# An antibody Fv against an actinomycete HMA domain-containing protein

The target, an HMA domain-containing protein from unclassified Actinomycetes, was represented by this sequence: MSNTQSLLVEGMTCSHCVNSVTTAVSAVPGVESVEIDLVPDGRSTLTVIGDDALSDETLANAVVGAGYTPVSE

The starting antibody Fv was: VH: QVQLQQSGAELVRPGTSVKVSCKASGYLSGGFLIEWIKQRPGQGLEWIGVIFAGNGGTNYNEKFRVKATLTADKSSSTAYMQLSSLTSDDSAVYFCARNGFQYWGQGTLVTVSA VL: DIVMTQAAPSVPVTPGESVSISCRSSKSILYSNGNIDLFWFLQRPGQSPQVLIYRVSNRYSGVPDRFSGSGSGTAFTLRISRVEAEDVGVYYCMQMNDDSATFGSGTRLEIK

Backbone model:
Amino acid sequence: MSNTQSLLVEGMTCSHCVNSVTTAVSAVPGVESVEIDLVPDGRSTLTVIGDDALSDETLANAVVGAGYTPVSE
Amino acid sequence: QVQLQQSGAELVRPGTSVKVSCKASGYLSGGFLIEWIKQRPGQGLEWIGVIFAGNGGTNYNEKFRVKATLTADKSSSTAYMQLSSLTSDDSAVYFCARNGFQYWGQGTLVTVSA
Amino acid sequence: DIVMTQAAPSVPVTPGESVSISCRSSKSILYSNGNIDLFWFLQRPGQSPQVLIYRVSNRYSGVPDRFSGSGSGTAFTLRISRVEAEDVGVYYCMQMNDDSATFGSGTRLEIK
């Protein structure tokens, strides 16, 4: 059974940005899939299915590594 | 806000290379992804390629795959495009753009003249 | 590869009237999650291009609501209602996928 986590991300604007974040997050060990609901000019939703041991911090660090800003809700 | 400052106009000879820079000023949270676009005088826009500067990945329009080399220096927020083996067909204004084409540089005119 | 065609190289318009600019792709354009990444840009004389519309029909912040986009499949339209003098320039459509992009040929809007 996989676990679903969501993060809000600022700064994504188009398919190239989505590709960059998806690639970085998908490289995190334990990630099975990544979906992004893109909201240019706003906060996009990153949805990750993966190992229930994945932390929000680990995922947020991958987002930062790709050059985007995770935000708290 | 965000401004993209490109290097100045270049007048170069055929067969040489030129390197255009694009520096982001101001804080950017919108990633290290830079697009490059060519526009010949009186002509339309032509996409050259993209660099995903966070990991250094690139992808090119096949027409430019040999012509252009995209690099970036993340620590200085500067992207570079090198054009090689210049011909008169390379004379154009070259733009950089970021954040889903929301921010554009001012353009760099490259003139290739014998 | 995808070709983006704007059949009209120029369109004249009287200020205050509405105009539509057409763009057609050689193939259906879909991003990996089924979205259509189609953009519209305006390049005013002597300026860098400015993005107006993303994902077919969504305006970027600060773009007046008299600009609207529509379309599906291979056929897309930018509509400009109540055209103003500042709208003069060349309009480009562009498709984007995960790692590439293609501009249309451009349509010049001229005030007569």

The site comprised helical residues, including Ser15, His16, Asn19 and Ser20, and loop residues around Thr13, Pro40 and Gly67. Target His16 lay between the antibody chains, hydrogen bonded to VH Glu35 and the backbone of CDR-L3.

Binder residues are marked VH or VL and numbered sequentially along each chain; unmarked residues belong to the target. All structures and binding effects described here were computed, not measured. Each step mutated the best design so far, and only improvements were carried forward.

## CDR-H1 and the surroundings of His16

In step 1, VH Gly31 to Val left predicted affinity about level. The glycine's backbone had hydrogen bonded to that of Gly67, which the valine merely grazed, and VL Asp98 stopped packing against Asn19. These losses apparently cost little, but the starting design was kept.

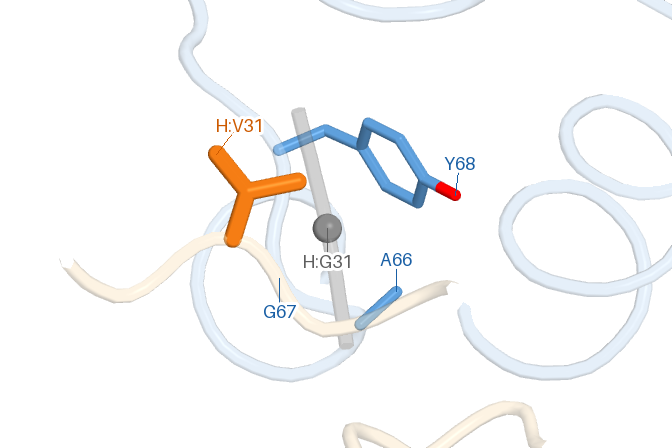
VH Gly31 to Val, with the old side chain in gray, the new one in orange, and target Ala66, Gly67 and Tyr68 in blue. Only one of the repeated predictions is pictured each time, with dashes for its possible hydrogen bonds; some don't hold up in repeat predictions, and the text doesn't count them.

With VH Gly30 to Asn and VL Asp99 to His, the step 2 variant was predicted to bind more loosely. The glycine had lightly touched Gly11, Gly67 and Tyr68, and the aspartate His16 and Asn19. The variant could not be placed reliably on the target, leaving the cause unresolved.

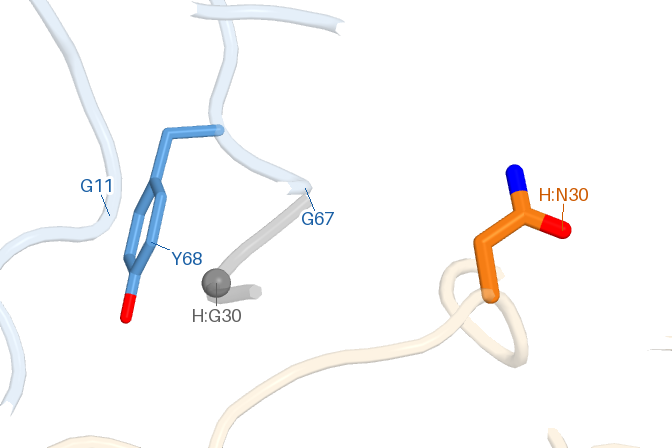
VH Gly30 to Asn, overlaid on the earlier pose beside target Gly11, Gly67 and Tyr68.

Step 3 combined VH Glu35 to Lys with VL Tyr60 to Lys and gave a weaker predicted binder than the starting design. The glutamate had hydrogen bonded to His16, while the tyrosine had brushed Thr13 and Asp41. No dependable pose emerged. Reversing the charge beside His16 plausibly removed a hydrogen bond acceptor, although that mutation was not tested alone.

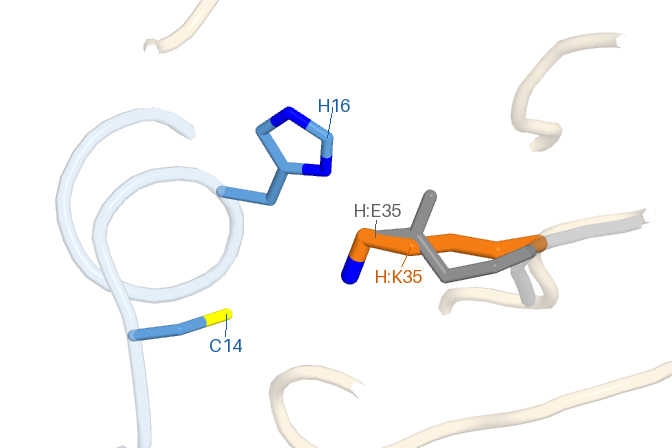
VH Glu35 to Lys, overlaid on the earlier pose beside target Cys14 and His16.

In step 4, VH Phe32 to Tyr and VH Asn99 to Phe moved predicted binding downward. VH Phe32 had rested against Gly67, and the backbone of VH Asn99 had hydrogen bonded to Thr13. The new complex was too uncertain to show what replaced these contacts.

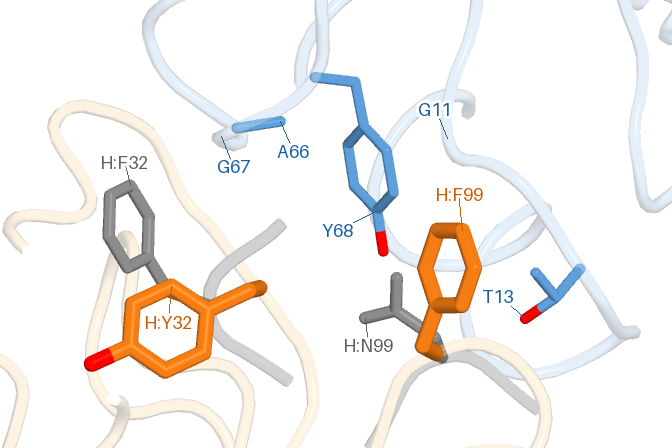
VH Phe32 to Tyr and VH Asn99 to Phe, overlaid on the earlier pose near target Thr13, Gly67 and Tyr68.

The computed verdict on step 5, VH Ile34 to Met, was improved binding, and the mutation was retained. Neither residue touched the target consistently, so direct contacts did not explain the gain. The more flexible methionine may have altered the packing beneath CDR-H1.

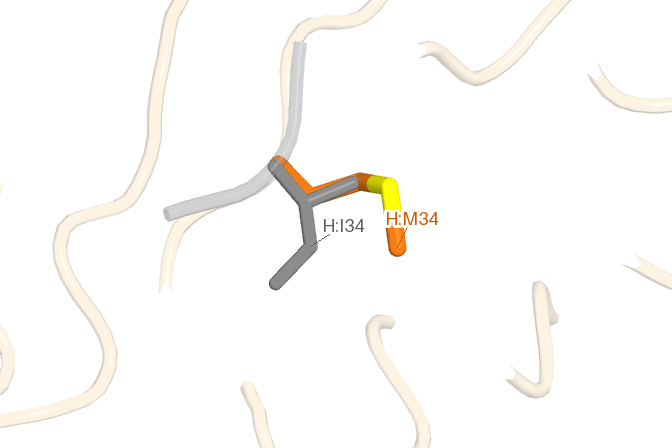
VH Ile34 to Met, with no target residue close enough to be drawn.

Step 6, VH Phe32 to Leu with VH Phe52 to Ile, produced a large loss of predicted affinity. In the best design so far, VH Phe32 had only skimmed Ala66 and Gly67, whereas VH Phe52 had packed against His16 and Ser20. Smaller aliphatic side chains may have replaced the flat rings poorly, but there was no reliable pose to confirm this.

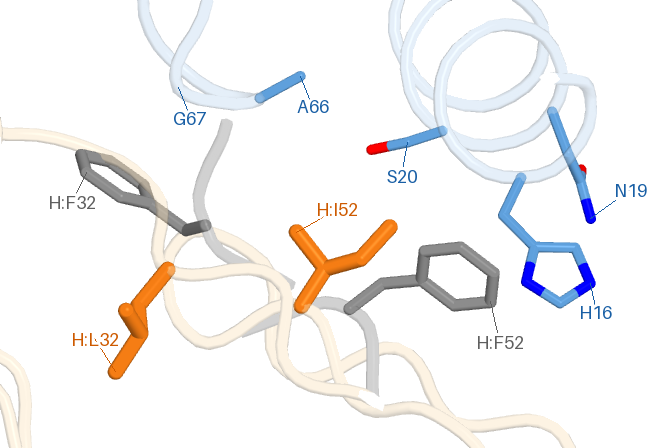
VH Phe32 to Leu and VH Phe52 to Ile, overlaid on the earlier pose near target His16, Ser20 and Gly67.

When step 7 repeated VH Gly31 to Val, now alongside VH Met34, the variant was predicted to bind more loosely. The glycine had made glancing contact with Gly11 and Ala66 through Tyr68, and the valine's placement was uncertain. The contacts did not reveal why a previously neutral mutation now carried a cost.

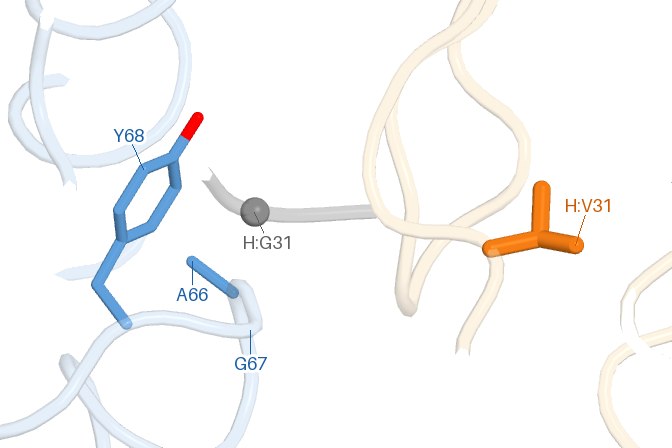
VH Gly31 to Val, overlaid on the earlier pose beside target Ala66, Gly67 and Tyr68.

## The Thr13 and Pro40 loops

The step 8 variant, VH Gly100 to Lys with VL Tyr54 to Leu, was a far weaker predicted binder than the best design so far. The glycine's backbone had hydrogen bonded to Thr13, and the tyrosine had lain against Pro40. No trustworthy pose was obtained. Crowding by the long lysine and loss of aromatic packing against proline were both possible causes.

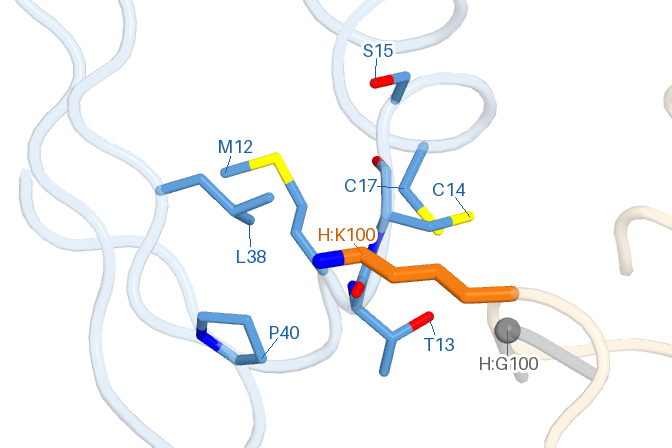
VH Gly100 to Lys, overlaid on the earlier pose near target Thr13, Cys14 and Pro40.

## The helix from Ser15 to Ala24

In step 9, VH Gly54 to Ala and VL Tyr31 to Gln moved predicted binding upward, and both were kept. The alanine, like the glycine, only brushed Gly65 and Ala66. The tyrosine had by then no persistent contact, whereas the glutamine hydrogen bonded to Ser15. An amide suits a serine hydroxyl, but the gain could be assigned only to the pair.

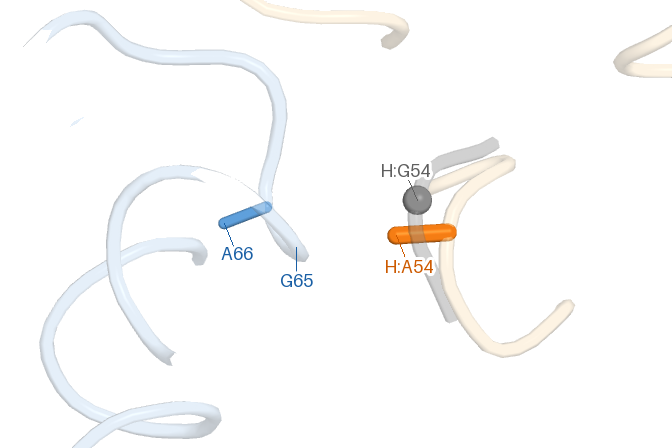
VH Gly54 to Ala beside target Gly65 and Ala66.

For step 10, VH Leu33 to Ser with VH Phe52 to Tyr, the computed verdict was greatly improved binding, and both were carried forward. Where the leucine had packed against His16, the serine hydrogen bonded to Ser20. The phenylalanine had covered His16, Asn19 and Ser20; the tyrosine lay along Asn19, Ser20 and Thr23 and hydrogen bonded to Asn19. The new hydroxyls probably suited this polar helix face.

The pose also shifted. VH Ala54 and VH Asn55 reached Thr23, and VH Asn99 hydrogen bonded to the backbone of Gly67. In exchange, VH Val50 left His16, and VH Gly30 and VH Gly31 lost backbone hydrogen bonds to Tyr68 and Gly67, respectively.

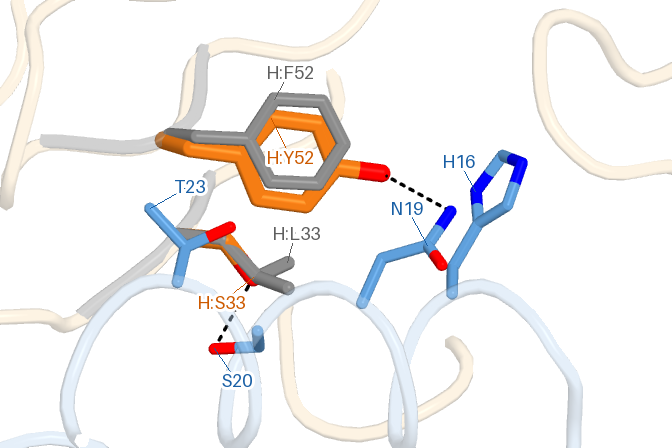
VH Leu33 to Ser and VH Phe52 to Tyr near target His16, Asn19, Ser20 and Thr23, with the old binder overlaid on the new pose.

## The patch around Ala24 and Gly65

Step 11, VH Gly31 to Val with VH Gly57 to Lys, brought a loss of predicted affinity. VH Gly31 had grazed Ser20, Ala24, Gly65 and Ala66, and the valine packed against Ala24. Neither residue at VH position 57 engaged the target steadily, so the contacts offered no clear explanation.

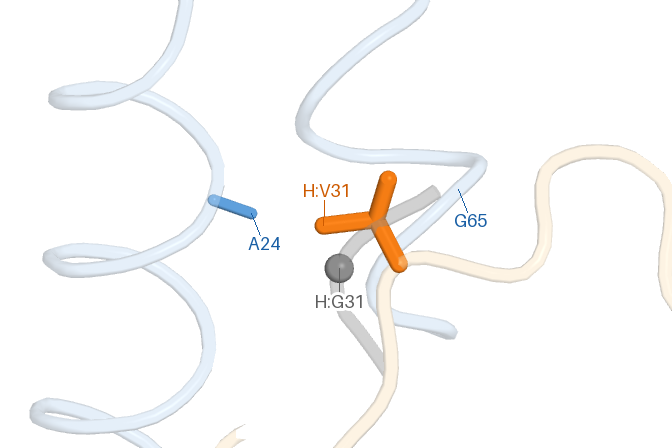
VH Gly31 to Val beside target Ala24 and Gly65.

With VH Gly31 to Val alone, the step 12 variant was again predicted to bind more loosely, although packing against Ala24 and Gly65 replaced the glycine's light touches. A branched side chain may have restricted the loop's backbone, at a cost that depended on its surroundings and had been negligible in the starting design.

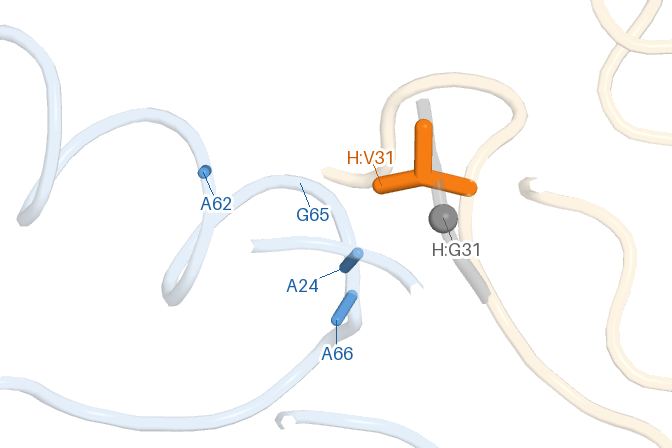
VH Gly31 to Val beside target Ala24, Ala62, Gly65 and Ala66.

Pairing VH Gly31 to Val with VH Gln102 to Arg in step 13 gave a weaker predicted binder than the best design so far. The valine met Ala24 and formed a backbone hydrogen bond with Ala66, while VH position 102 had no stable contact before or after. The backbone of VL Ser100 lost its hydrogen bond to His16, which may have offset the local gains.

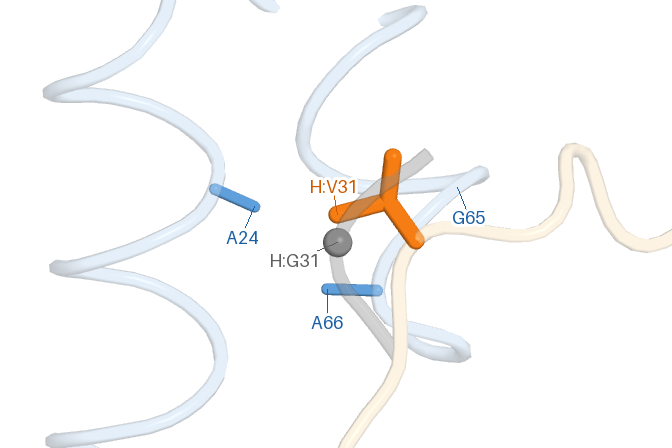
VH Gly31 to Val beside target Ala24, Gly65 and Ala66.

In step 14, VH Ser29 to Gly and VH Asn99 to Phe sent predicted binding downward. The serine had skimmed Gly65 and Ala66, and the glycine gained a backbone hydrogen bond with Gly65. The phenylalanine packed against Gly67 and Tyr68 but could not reproduce the asparagine's hydrogen bond to the Gly67 backbone, a possible source of the loss.

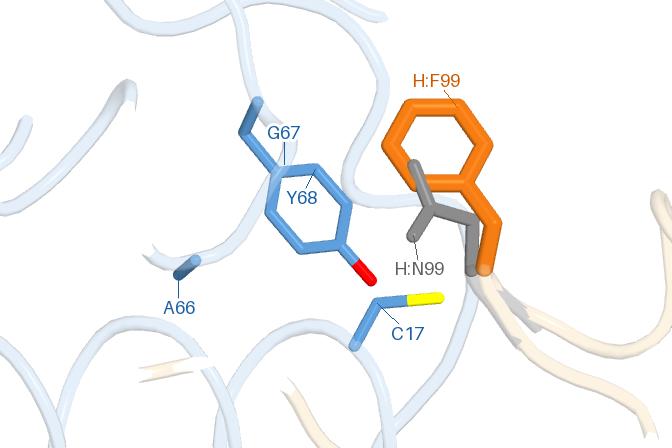
VH Asn99 to Phe near target Cys17, Ala66, Gly67 and Tyr68.

The computed verdict on step 15, VH Leu28 to Lys with VH Gln102 to Arg, was improved binding, and both were retained. The leucine had only grazed Val64 and Gly67, whereas the lysine packed against Val64, perhaps through its long aliphatic stem. The arginine, like the glutamine, made no lasting contact, but its contribution was not separated from the lysine's.

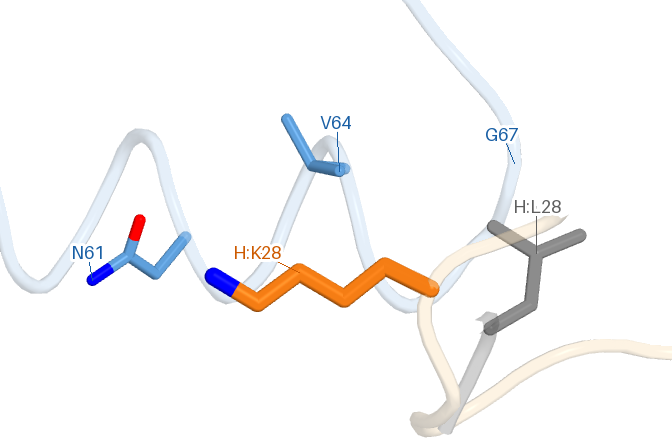
VH Leu28 to Lys beside target Asn61, Val64 and Gly67.

## The interface as a whole

Step 15 yielded the best design overall, predicted to bind far more strongly than the start. It carried VH Lys28, Ser33, Met34, Tyr52, Ala54 and Arg102, together with VL Gln31.

Its sequence was: VH: QVQLQQSGAELVRPGTSVKVSCKASGYKSGGFSMEWIKQRPGQGLEWIGVIYAANGGTNYNEKFRVKATLTADKSSSTAYMQLSSLTSDDSAVYFCARNGFRYWGQGTLVTVSA VL: DIVMTQAAPSVPVTPGESVSISCRSSKSILQSNGNIDLFWFLQRPGQSPQVLIYRVSNRYSGVPDRFSGSGSGTAFTLRISRVEAEDVGVYYCMQMNDDSATFGSGTRLEIK

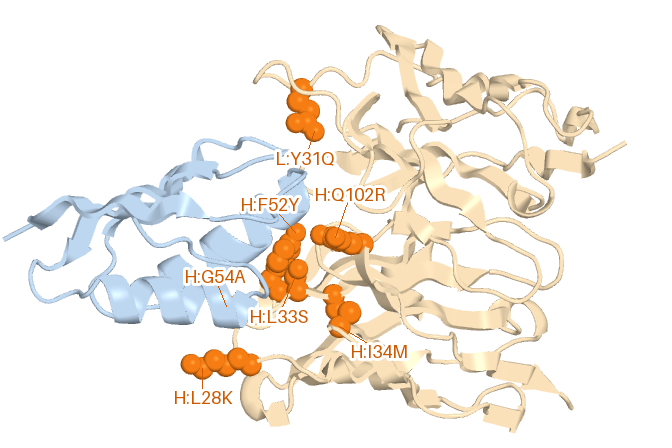
The final complex, with the target in pale blue, the binder in pale orange and side chains that differ from the start as orange spheres.

The predictions favored a binder that held His16 between an acidic VH Glu35 and CDR-L3, with VL Met96 packed alongside and VL Asp37 hydrogen bonded to Ser15. Aromatic side chains, VL Phe39, Tyr54 and Tyr60, covered the target loops at Thr13, Cys14 and Pro40. The largest gain came from offering hydroxyls to Ser20 and Asn19, through a small side chain at VH 33 together with an aromatic one at VH 52. Farther out, the favored design placed a small VH Ala54 against Thr23 and Ala24, the amide of VH Asn99 against the Gly67 backbone, and the long VH Lys28 against Val64. Methionine was preferred at VH 34 despite lacking steady target contact.

The predictions argued against valine at VH 31, which never helped even when it added contacts. Less certainly, because each was tested only in a pair, they also disfavored lysine at VH 35 or VH 100, phenylalanine at VH 99, and aliphatic replacements for the rings at VH 52 and VL 54.